The target is a Sel1 repeat family protein.

Target sequence: MARLELSSHGIEESTDYGSTPDALFQLGLRYCVGRDVDIDLVEAHKWFNLAAMRGNDDAKQYRSEISREMSKIQISRAQRLAREWITKH

Starting nanobody, numbered sequentially along its chain: EVQLVESGGGVVQPGGSLRLSCAASGFTVEGADIAWYRQAAGIERELIASILLSRYILYVDSVKGRFTISRDNSENTMYLQMNSLRAEDTGLYYCARLFLFRPDKNYWGQGTLVTVSS

A model of the two together, with the target as the first chain:
């Protein structure tokens, strides 16, 4: 059902076949640096995990590195959020 | 010793342009995560643009389409081209070398002042 994004006037949003591995990785970076969002390592990890599953090798590395700065509870939450995203898309 | 020295700030009218430079020493900009931040009076520094993994260029929405971050690896220098400047762009501009997962290790320049006023 859910679309990840919406098409808009001059805004480049992907359709429901999902985001590319690179686009998913850039979402993770957004949450790492706090670009127009609060820094959120759980969200960053979620997006790195999804990007890695879709073949982004930088995301595999960043997922591993970010995990060293996260608690087991945070990692479990990020993994659950990634699974929930996959079941909806 | 890591040093970052910003230059190119000044006074400009709304709609004008400025090009900021950041000369780096003690590390190579090509392989580093680098960024520009700005600080308006009474506000914490805010990220405005970054180059991550030598290729992912990220901008905050307020500057997207107006500002361009770049680097010159042969000069070991990073730049911020600022076009269509607005009064709200006034502030102290800092370049930074980032460590994404250890932000306590980030290096900062001294800042260069940009004033946009009629």
């Amino acid at each position: 059902m859910a679309r990840l994004e919406l098409s808009s006037h001059g805004i480049e949003e992907s359709t429901d076949y999902g985001s590319t591995p690179d686009a998913l990785f850039q979402l993770g970076l957004r949450y790492c640096v706090g670009r127009d969002v609060d820094i959120d390592l759980v969200e960053a990890h979620k997006w790195f995990n999804l990007a890695a599953m879709r073949g982004n090798d930088d995301a595999k590395q960043y997922r591993s590195e970010i995990s060293r700065e996260m608690s087991k509870i945070q990692i479990s939450r990020a993994q659950r959020l990634a699974r929930e995203w996959i079941t909806k898309h | 010793e890591v040093q970052l020295v910003e230059s190119g700030g000044g006074v400009v009218q709304p709609g004008g342009s400025l090009r900021l430079s950041c000369a780096a020493s003690g590390f190579t900009v090509e392989g580093a995560d680098i960024a520009w931040y700005r600080q308006a009076a009474g506000i914490e520094r805010e990220l405005i643009a970054s180059i991550l993994l030598s290729r992912y260029i990220l901008y905050v929405d307020s500057v997207k389409g107006r500002f361009t971050i770049s680097r010159d690896n042969s000069e070991n220098t990073m730049y911020l081209q600022m076009n269509s400047l607005r009064a709200e762009d006034t502030g102290l501009y800092y370049c930074a070398r980032l460590f994404l997962f250890r932000p306590d290790k980030n290096y900062w320049g001294q800042g260069t002042l940009v004033t946009v006023s009629s």

Every structure and every effect reported here comes from computational prediction, not from measurement.

## Round 1: L52M

The binder's L52, in CDR2, rests against the target's L29 and V33. How would binding shift if the binder took on L52M?

Result: It is predicted to weaken, so the starting design remains the incumbent. The variant has no reliable pose, but a longer, more flexible methionine may fit this hydrophobic patch poorly.

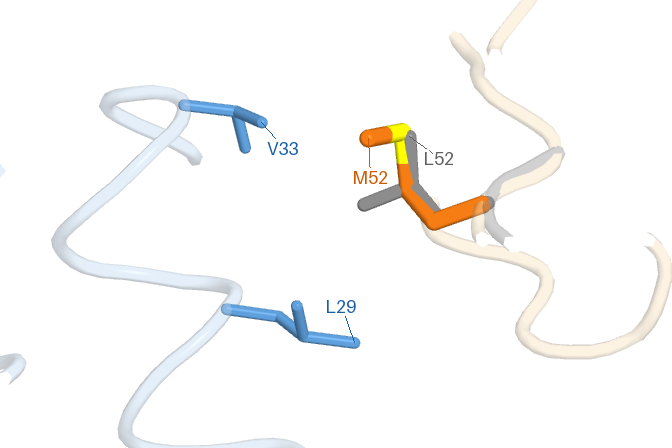
L52M laid onto the earlier pose, with the old side chain gray, the new one orange and the target's L29 and V33 blue. Only one of the repeated predictions is pictured each time, with dashes for its possible hydrogen bonds; the text counts only contacts that most of the models share.

## Round 2: D33F/Y59I

In CDR1, D33 grazes the target's Y62, while Y59 in CDR2 makes a backbone hydrogen bond to the target's R35. Were the binder to carry D33F/Y59I, how would it fare?

Result: Likely worse than the incumbent. The model cannot place this variant with confidence, and neither edit can be blamed alone.

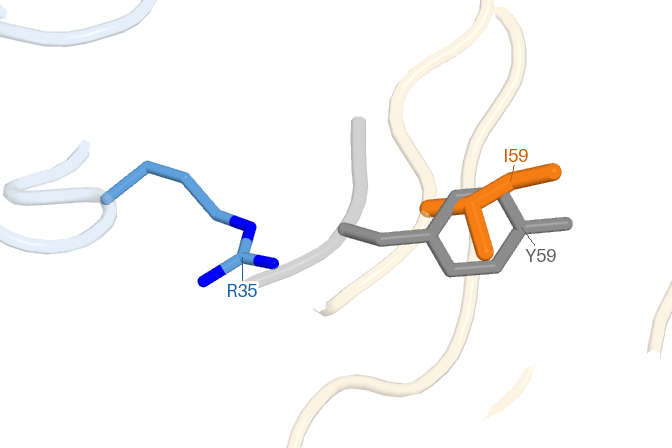
Y59I beside the target's R35.

## Round 3: L53D/F101V

L53 in CDR2 contacts the target's F25, D58 and Y62, and F101 in CDR3 meets its C32, Y62, E65 and I66. Does L53D/F101V improve or worsen binding?

Result: It worsens predicted binding. No dependable pose emerges. Aspartate could repel the target's D58 and valine could leave a gap, but the effects cannot be separated.

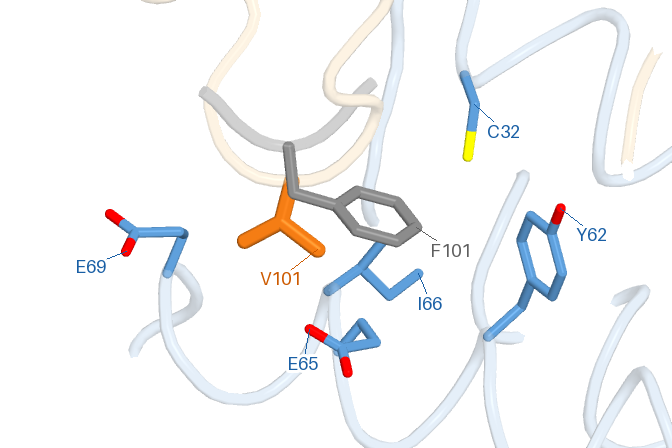
F101V among the target's C32, Y62, E65, I66 and E69.

## Round 4: L53P

How would binding shift if L53P alone replaced the leucine lying against the target's F25, D58 and Y62?

Result: It is expected to weaken. The new contacts are uncertain, though proline plausibly lacks leucine's reach and constrains the CDR2 backbone.

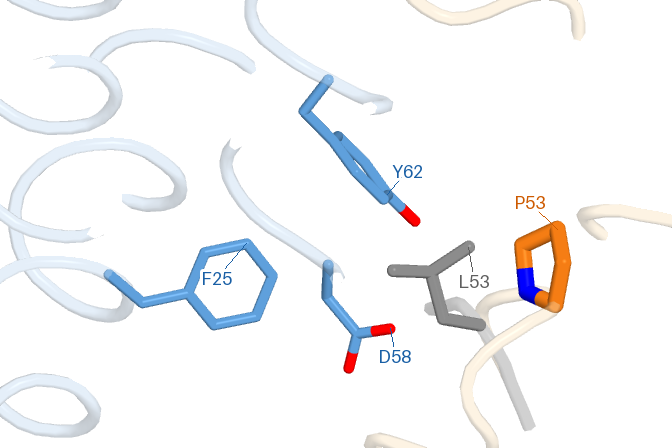
L53P near the target's F25, D58 and Y62.

## Round 5: L53I/L100V

Like L53, the binder's L100 in CDR3 leans on the target's Y62. How would a binder carrying L53I/L100V compare with the incumbent?

Result: Likely worse. There is no trustworthy pose to inspect. Both replacements stay hydrophobic but branch closer to the backbone, which suggests that shape matters at one or both sites.

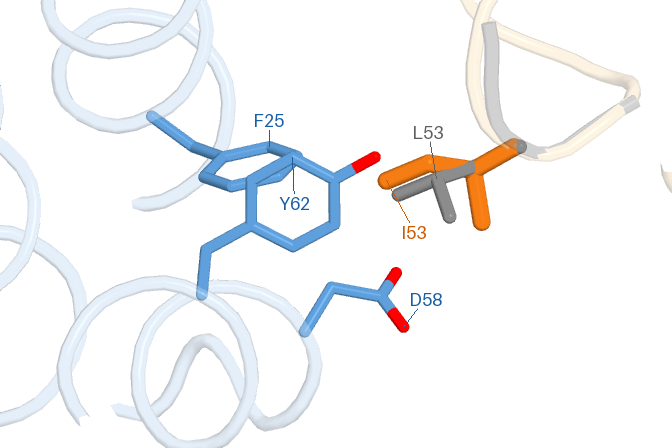
L53I near the target's F25, D58 and Y62.

## Round 6: Y56K

Y56 in CDR2 lies along the target's D22, F25, Q26 and L29 and hydrogen-bonds to D22. Does Y56K help or hurt binding?

Result: It is predicted to hurt. The pose is unresolved. Lysine could in principle pair with D22, but it probably cannot replace a flat ring against this helix.

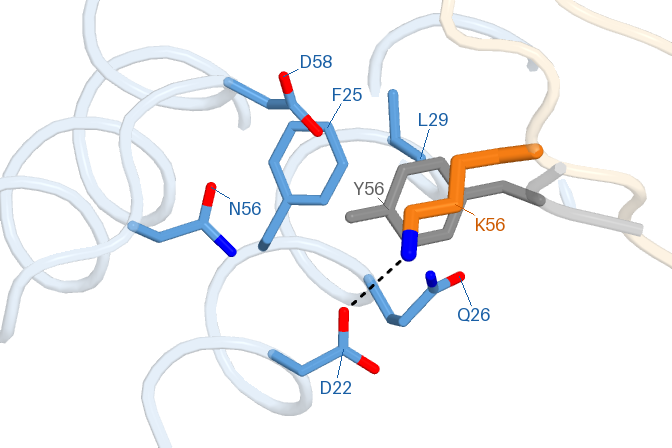
Y56K with nearby target residues, including D22, F25, Q26 and L29.

## Round 7: Y56N

How would binding shift if Y56N put a small amide in place of that same tyrosine, the hydrogen-bond partner of the target's D22?

Result: Modelled binding weakens. No convincing pose results. Asparagine can form hydrogen bonds, but is presumably too short to reach D22 or cover F25 and L29 on the target.

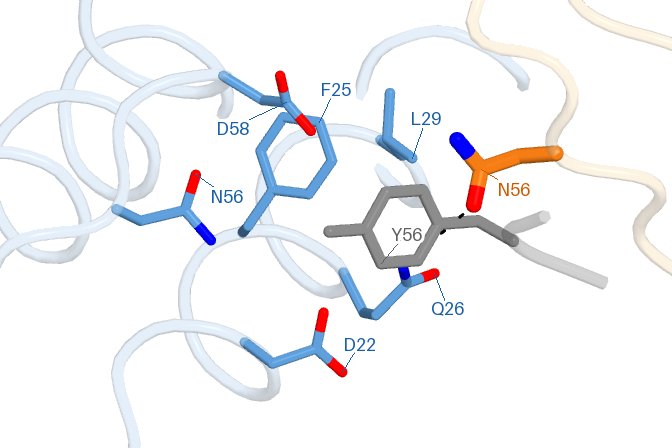
The binder's Y56N with target residues including D22, F25, Q26 and L29.

## Round 8: F101L

The ring of F101 nestles among the target's C32, Y62, E65 and I66. Were the binder to carry F101L, how would it fare?

Result: Likely worse than the incumbent, which is still the starting design. The placement is doubtful, but leucine may fill this broad site less fully than an aromatic ring does.

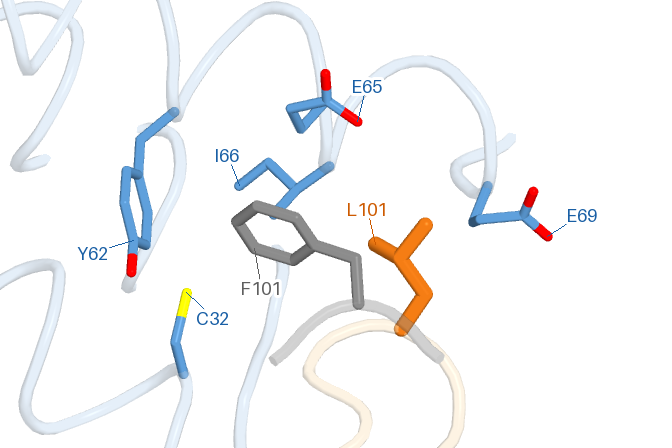
F101L among the target's C32, Y62, E65, I66 and E69.

## Round 9: Y59Q

The binder's Y59 engages the target's R35 through a backbone hydrogen bond. Does Y59Q improve or worsen binding?

Result: It greatly improves predicted binding, and this variant becomes the incumbent. Q59 itself only brushes the target's R35 and D36. However, the binder's D61 gains a salt bridge to R35, and its K64 no longer sits near that like charge. L53 also picks up the target's L29, while L100 leaves Y62. The benefit may therefore be indirect, arising from better charge pairing around R35.

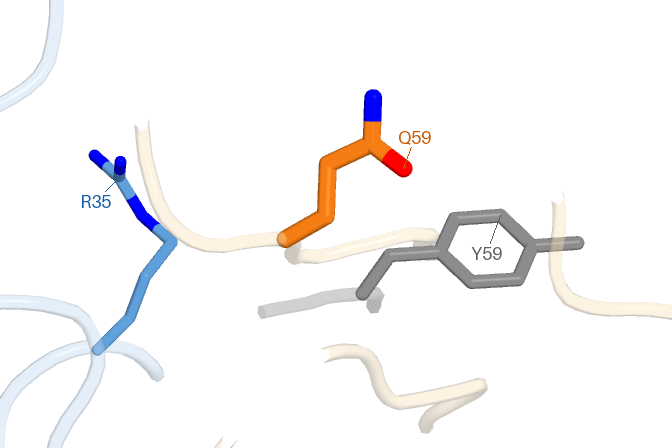
Y59Q beside the target's R35.

## Round 10: R55K

R55 in CDR2 forms a salt bridge with the target's D58. How would binding shift if the incumbent took on R55K?

Result: It is predicted to stay about the same, and the edit is not kept. Lysine makes the same salt bridge, so either positive side chain seems to serve.

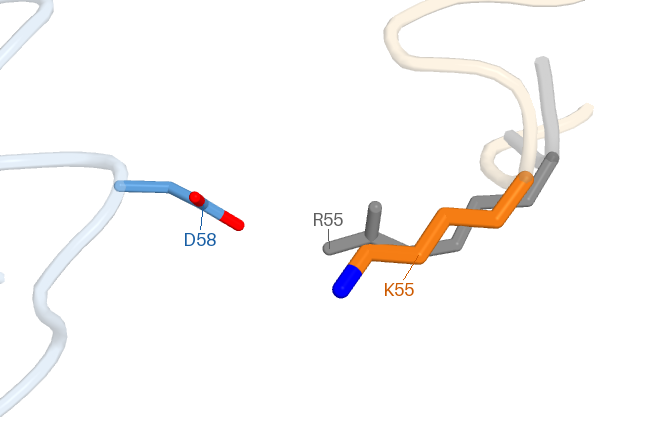
R55K beside the target's D58.

## Round 11: L53F

In the incumbent, L53 touches the target's F25, L29 and Y62. How would the binder fare with L53F?

Result: Likely far worse. The model finds no reliable arrangement. A phenyl ring may be too bulky for a space already flanked by the target's aromatic rings.

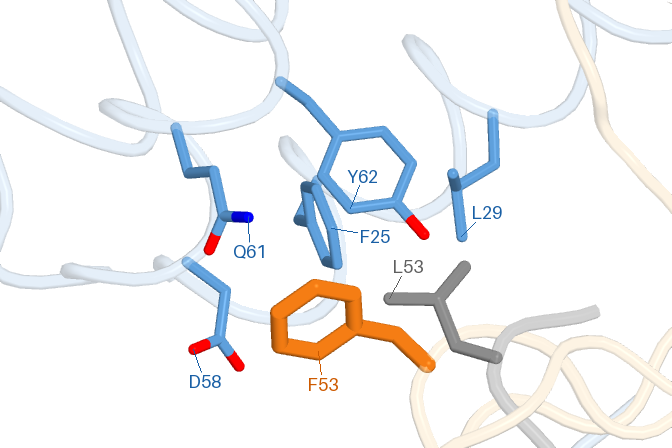
L53F among the target's F25, L29, D58, Q61 and Y62.

## Round 12: R55K/L100I

R55 pairs with the target's D58, and L100 now sits against its C32 and V33. Does R55K/L100I strengthen or weaken binding?

Result: It sharply weakens computed binding, leaving the pose uncertain. Since R55K alone looks neutral, the altered branching of L100I is the likelier cause, although the edits could interact.

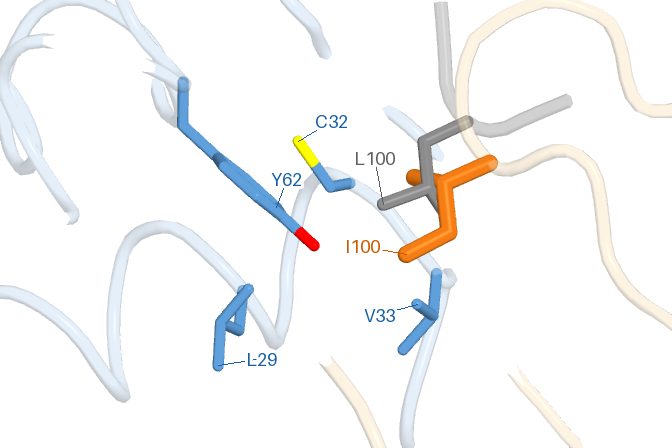
L100I near the target's L29, C32, V33 and Y62.

## Round 13: L52I/L58F

Within CDR2, L52 now contacts the target's L29, and L58 contacts its L29 and R35. How would binding shift with L52I/L58F?

Result: It is predicted to strengthen, and both edits enter the incumbent. I52 reaches the target's V33 as well as L29, and F58 adds its Q26. Elsewhere, L100 regains the target's Y62 and L53 loses L29. Fuller coverage of the hydrophobic patch may explain the gain, but this round cannot assign it to either edit.

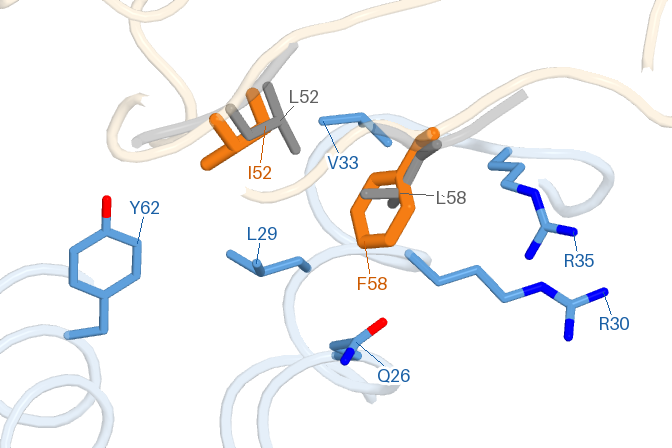
L52I/L58F with the target's Q26, L29, R30, V33, R35 and Y62.

## Round 14: D33N

The binder's D33 makes only glancing contact with the target's Y62. Were the binder to carry D33N, how would it compare with the incumbent?

Result: Likely far worse. N33 skims Y62 just as lightly, and L100 gains the target's C32. These contacts do not explain so large a drop.

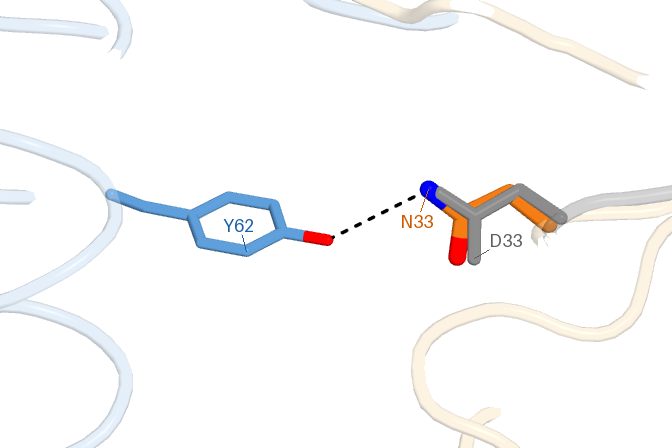
D33N beside the target's Y62.

## Round 15: Y56N/L100I

Y56 still hydrogen-bonds to the target's D22 and covers its F25, Q26 and L29, while L100 rests on its Y62. Does Y56N/L100I improve or worsen binding?

Result: It greatly worsens predicted binding, with no credible pose. Y56N is unfavorable alone in round 7 and L100I is suspect in round 12, so both may contribute.

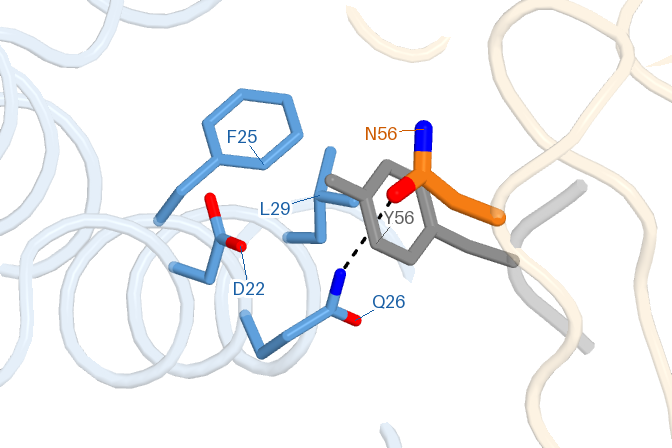
Y56N facing the target's D22, F25, Q26 and L29.

## Round 16: L53G

How would binding shift if L53G removed the side chain that meets the target's F25, D58 and Y62?

Result: It is expected to weaken greatly. The pose shifts, and G53 scarcely reaches D58 and Y62. The binder's D33 gains a hydrogen bond to Y62 and its S54 bonds to D58, but its L47 and I52 lose the target's V33, and L47 also loses R35. New polar bonds apparently cannot repay the lost packing.

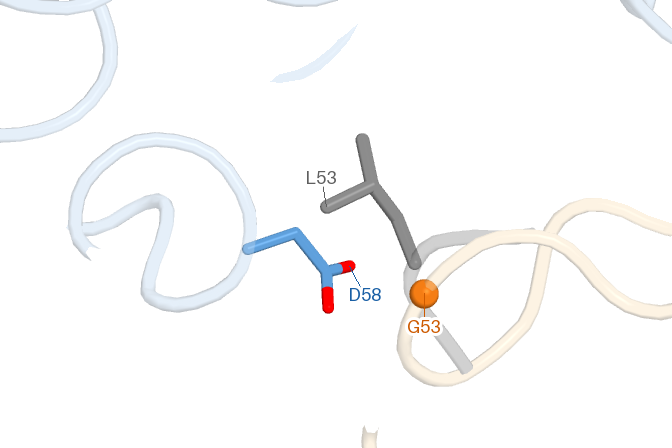
L53G near the target's D58, with the old binder laid onto the new pose.

## Round 17: Y56F

Y56 offers a hydrogen bond to the target's D22 and a ring to its F25, Q26 and L29. How would the binder fare with Y56F?

Result: Likely far worse than the incumbent. The variant cannot be placed reliably. Only the hydroxyl is removed, which suggests that the bond to D22 matters and a ring alone is insufficient.

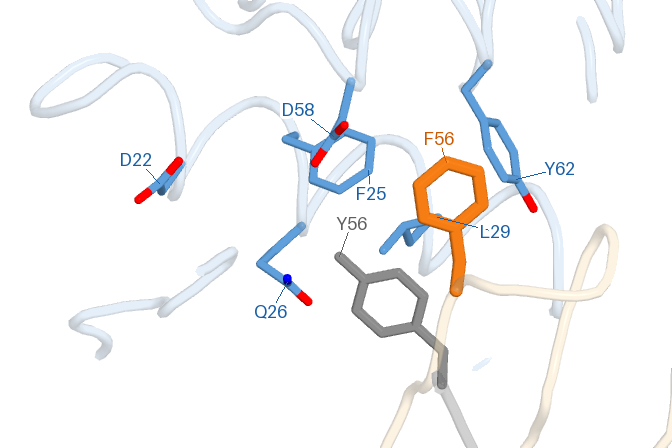
Y56F with the target's D22, F25, Q26, L29, D58 and Y62.

## Round 18: F58L

The binder's F58 lies against the target's Q26, L29 and R35. Does F58L, which restores the starting residue, improve or worsen binding?

Result: It improves predicted binding, and this variant becomes the incumbent. L58 keeps L29 and R35, gives up Q26 and adds the target's R30 and V33, perhaps because it settles more closely against the helix. The design now differs from that of round 9 only by L52I, which points to isoleucine as the source of the gain in round 13.

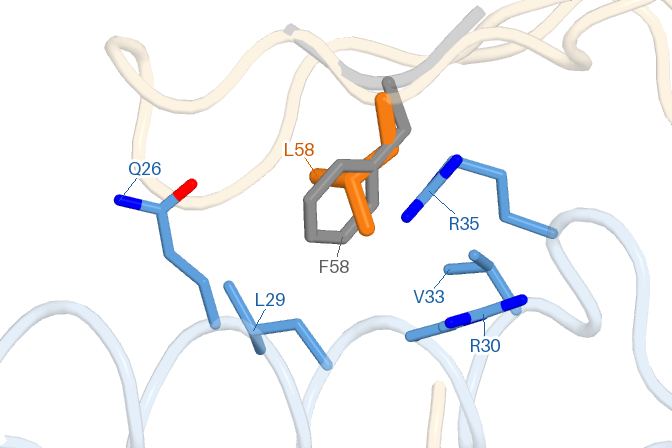
F58L among the target's Q26, L29, R30, V33 and R35.

## What this target wants

The best design overall carries L52I/Y59Q. It has a confidently modelled interface and is predicted to bind far better than the start.

Final sequence: EVQLVESGGGVVQPGGSLRLSCAASGFTVEGADIAWYRQAAGIERELIASIILSRYILQVDSVKGRFTISRDNSENTMYLQMNSLRAEDTGLYYCARLFLFRPDKNYWGQGTLVTVSS

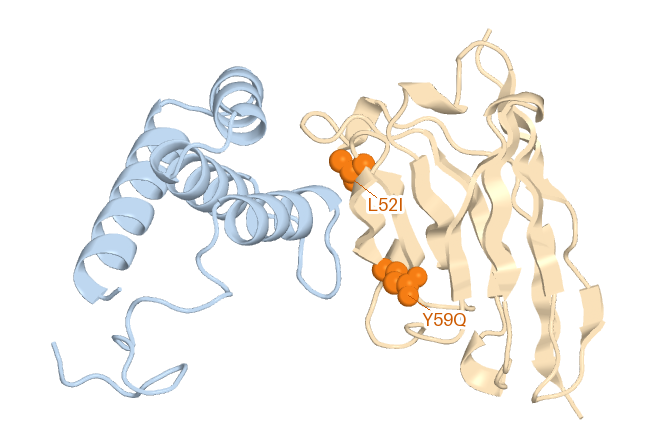
The final complex, with the target pale blue, the binder pale orange and the side chains changed by L52I/Y59Q as orange spheres.

The predictions favor closely fitted aliphatic side chains in CDR2: isoleucine at 52 and leucine at 58 over the target's L29 and V33, and leucine at 53 against its F25 and Y62. Position 56 does best with tyrosine, which supplies both a ring and a hydrogen bond to the target's D22. In CDR3, they favor leucine at 100 and phenylalanine at 101 around the target's C32 and Y62, with the ring also reaching its F48 and I66.

Around this core, they favor glutamine at 59, aspartate at 33 and complementary charges, with the binder's D61 paired to the target's R35 and its R102 to the target's E69. Arginine and lysine look interchangeable at 55.

The edits to avoid are those that resize or reshape L53, strip the ring or hydroxyl from Y56, shrink F101, or put methionine at 52 or phenylalanine at 58. Even conservative swaps, such as D33N and probably L100I, carry a large predicted cost.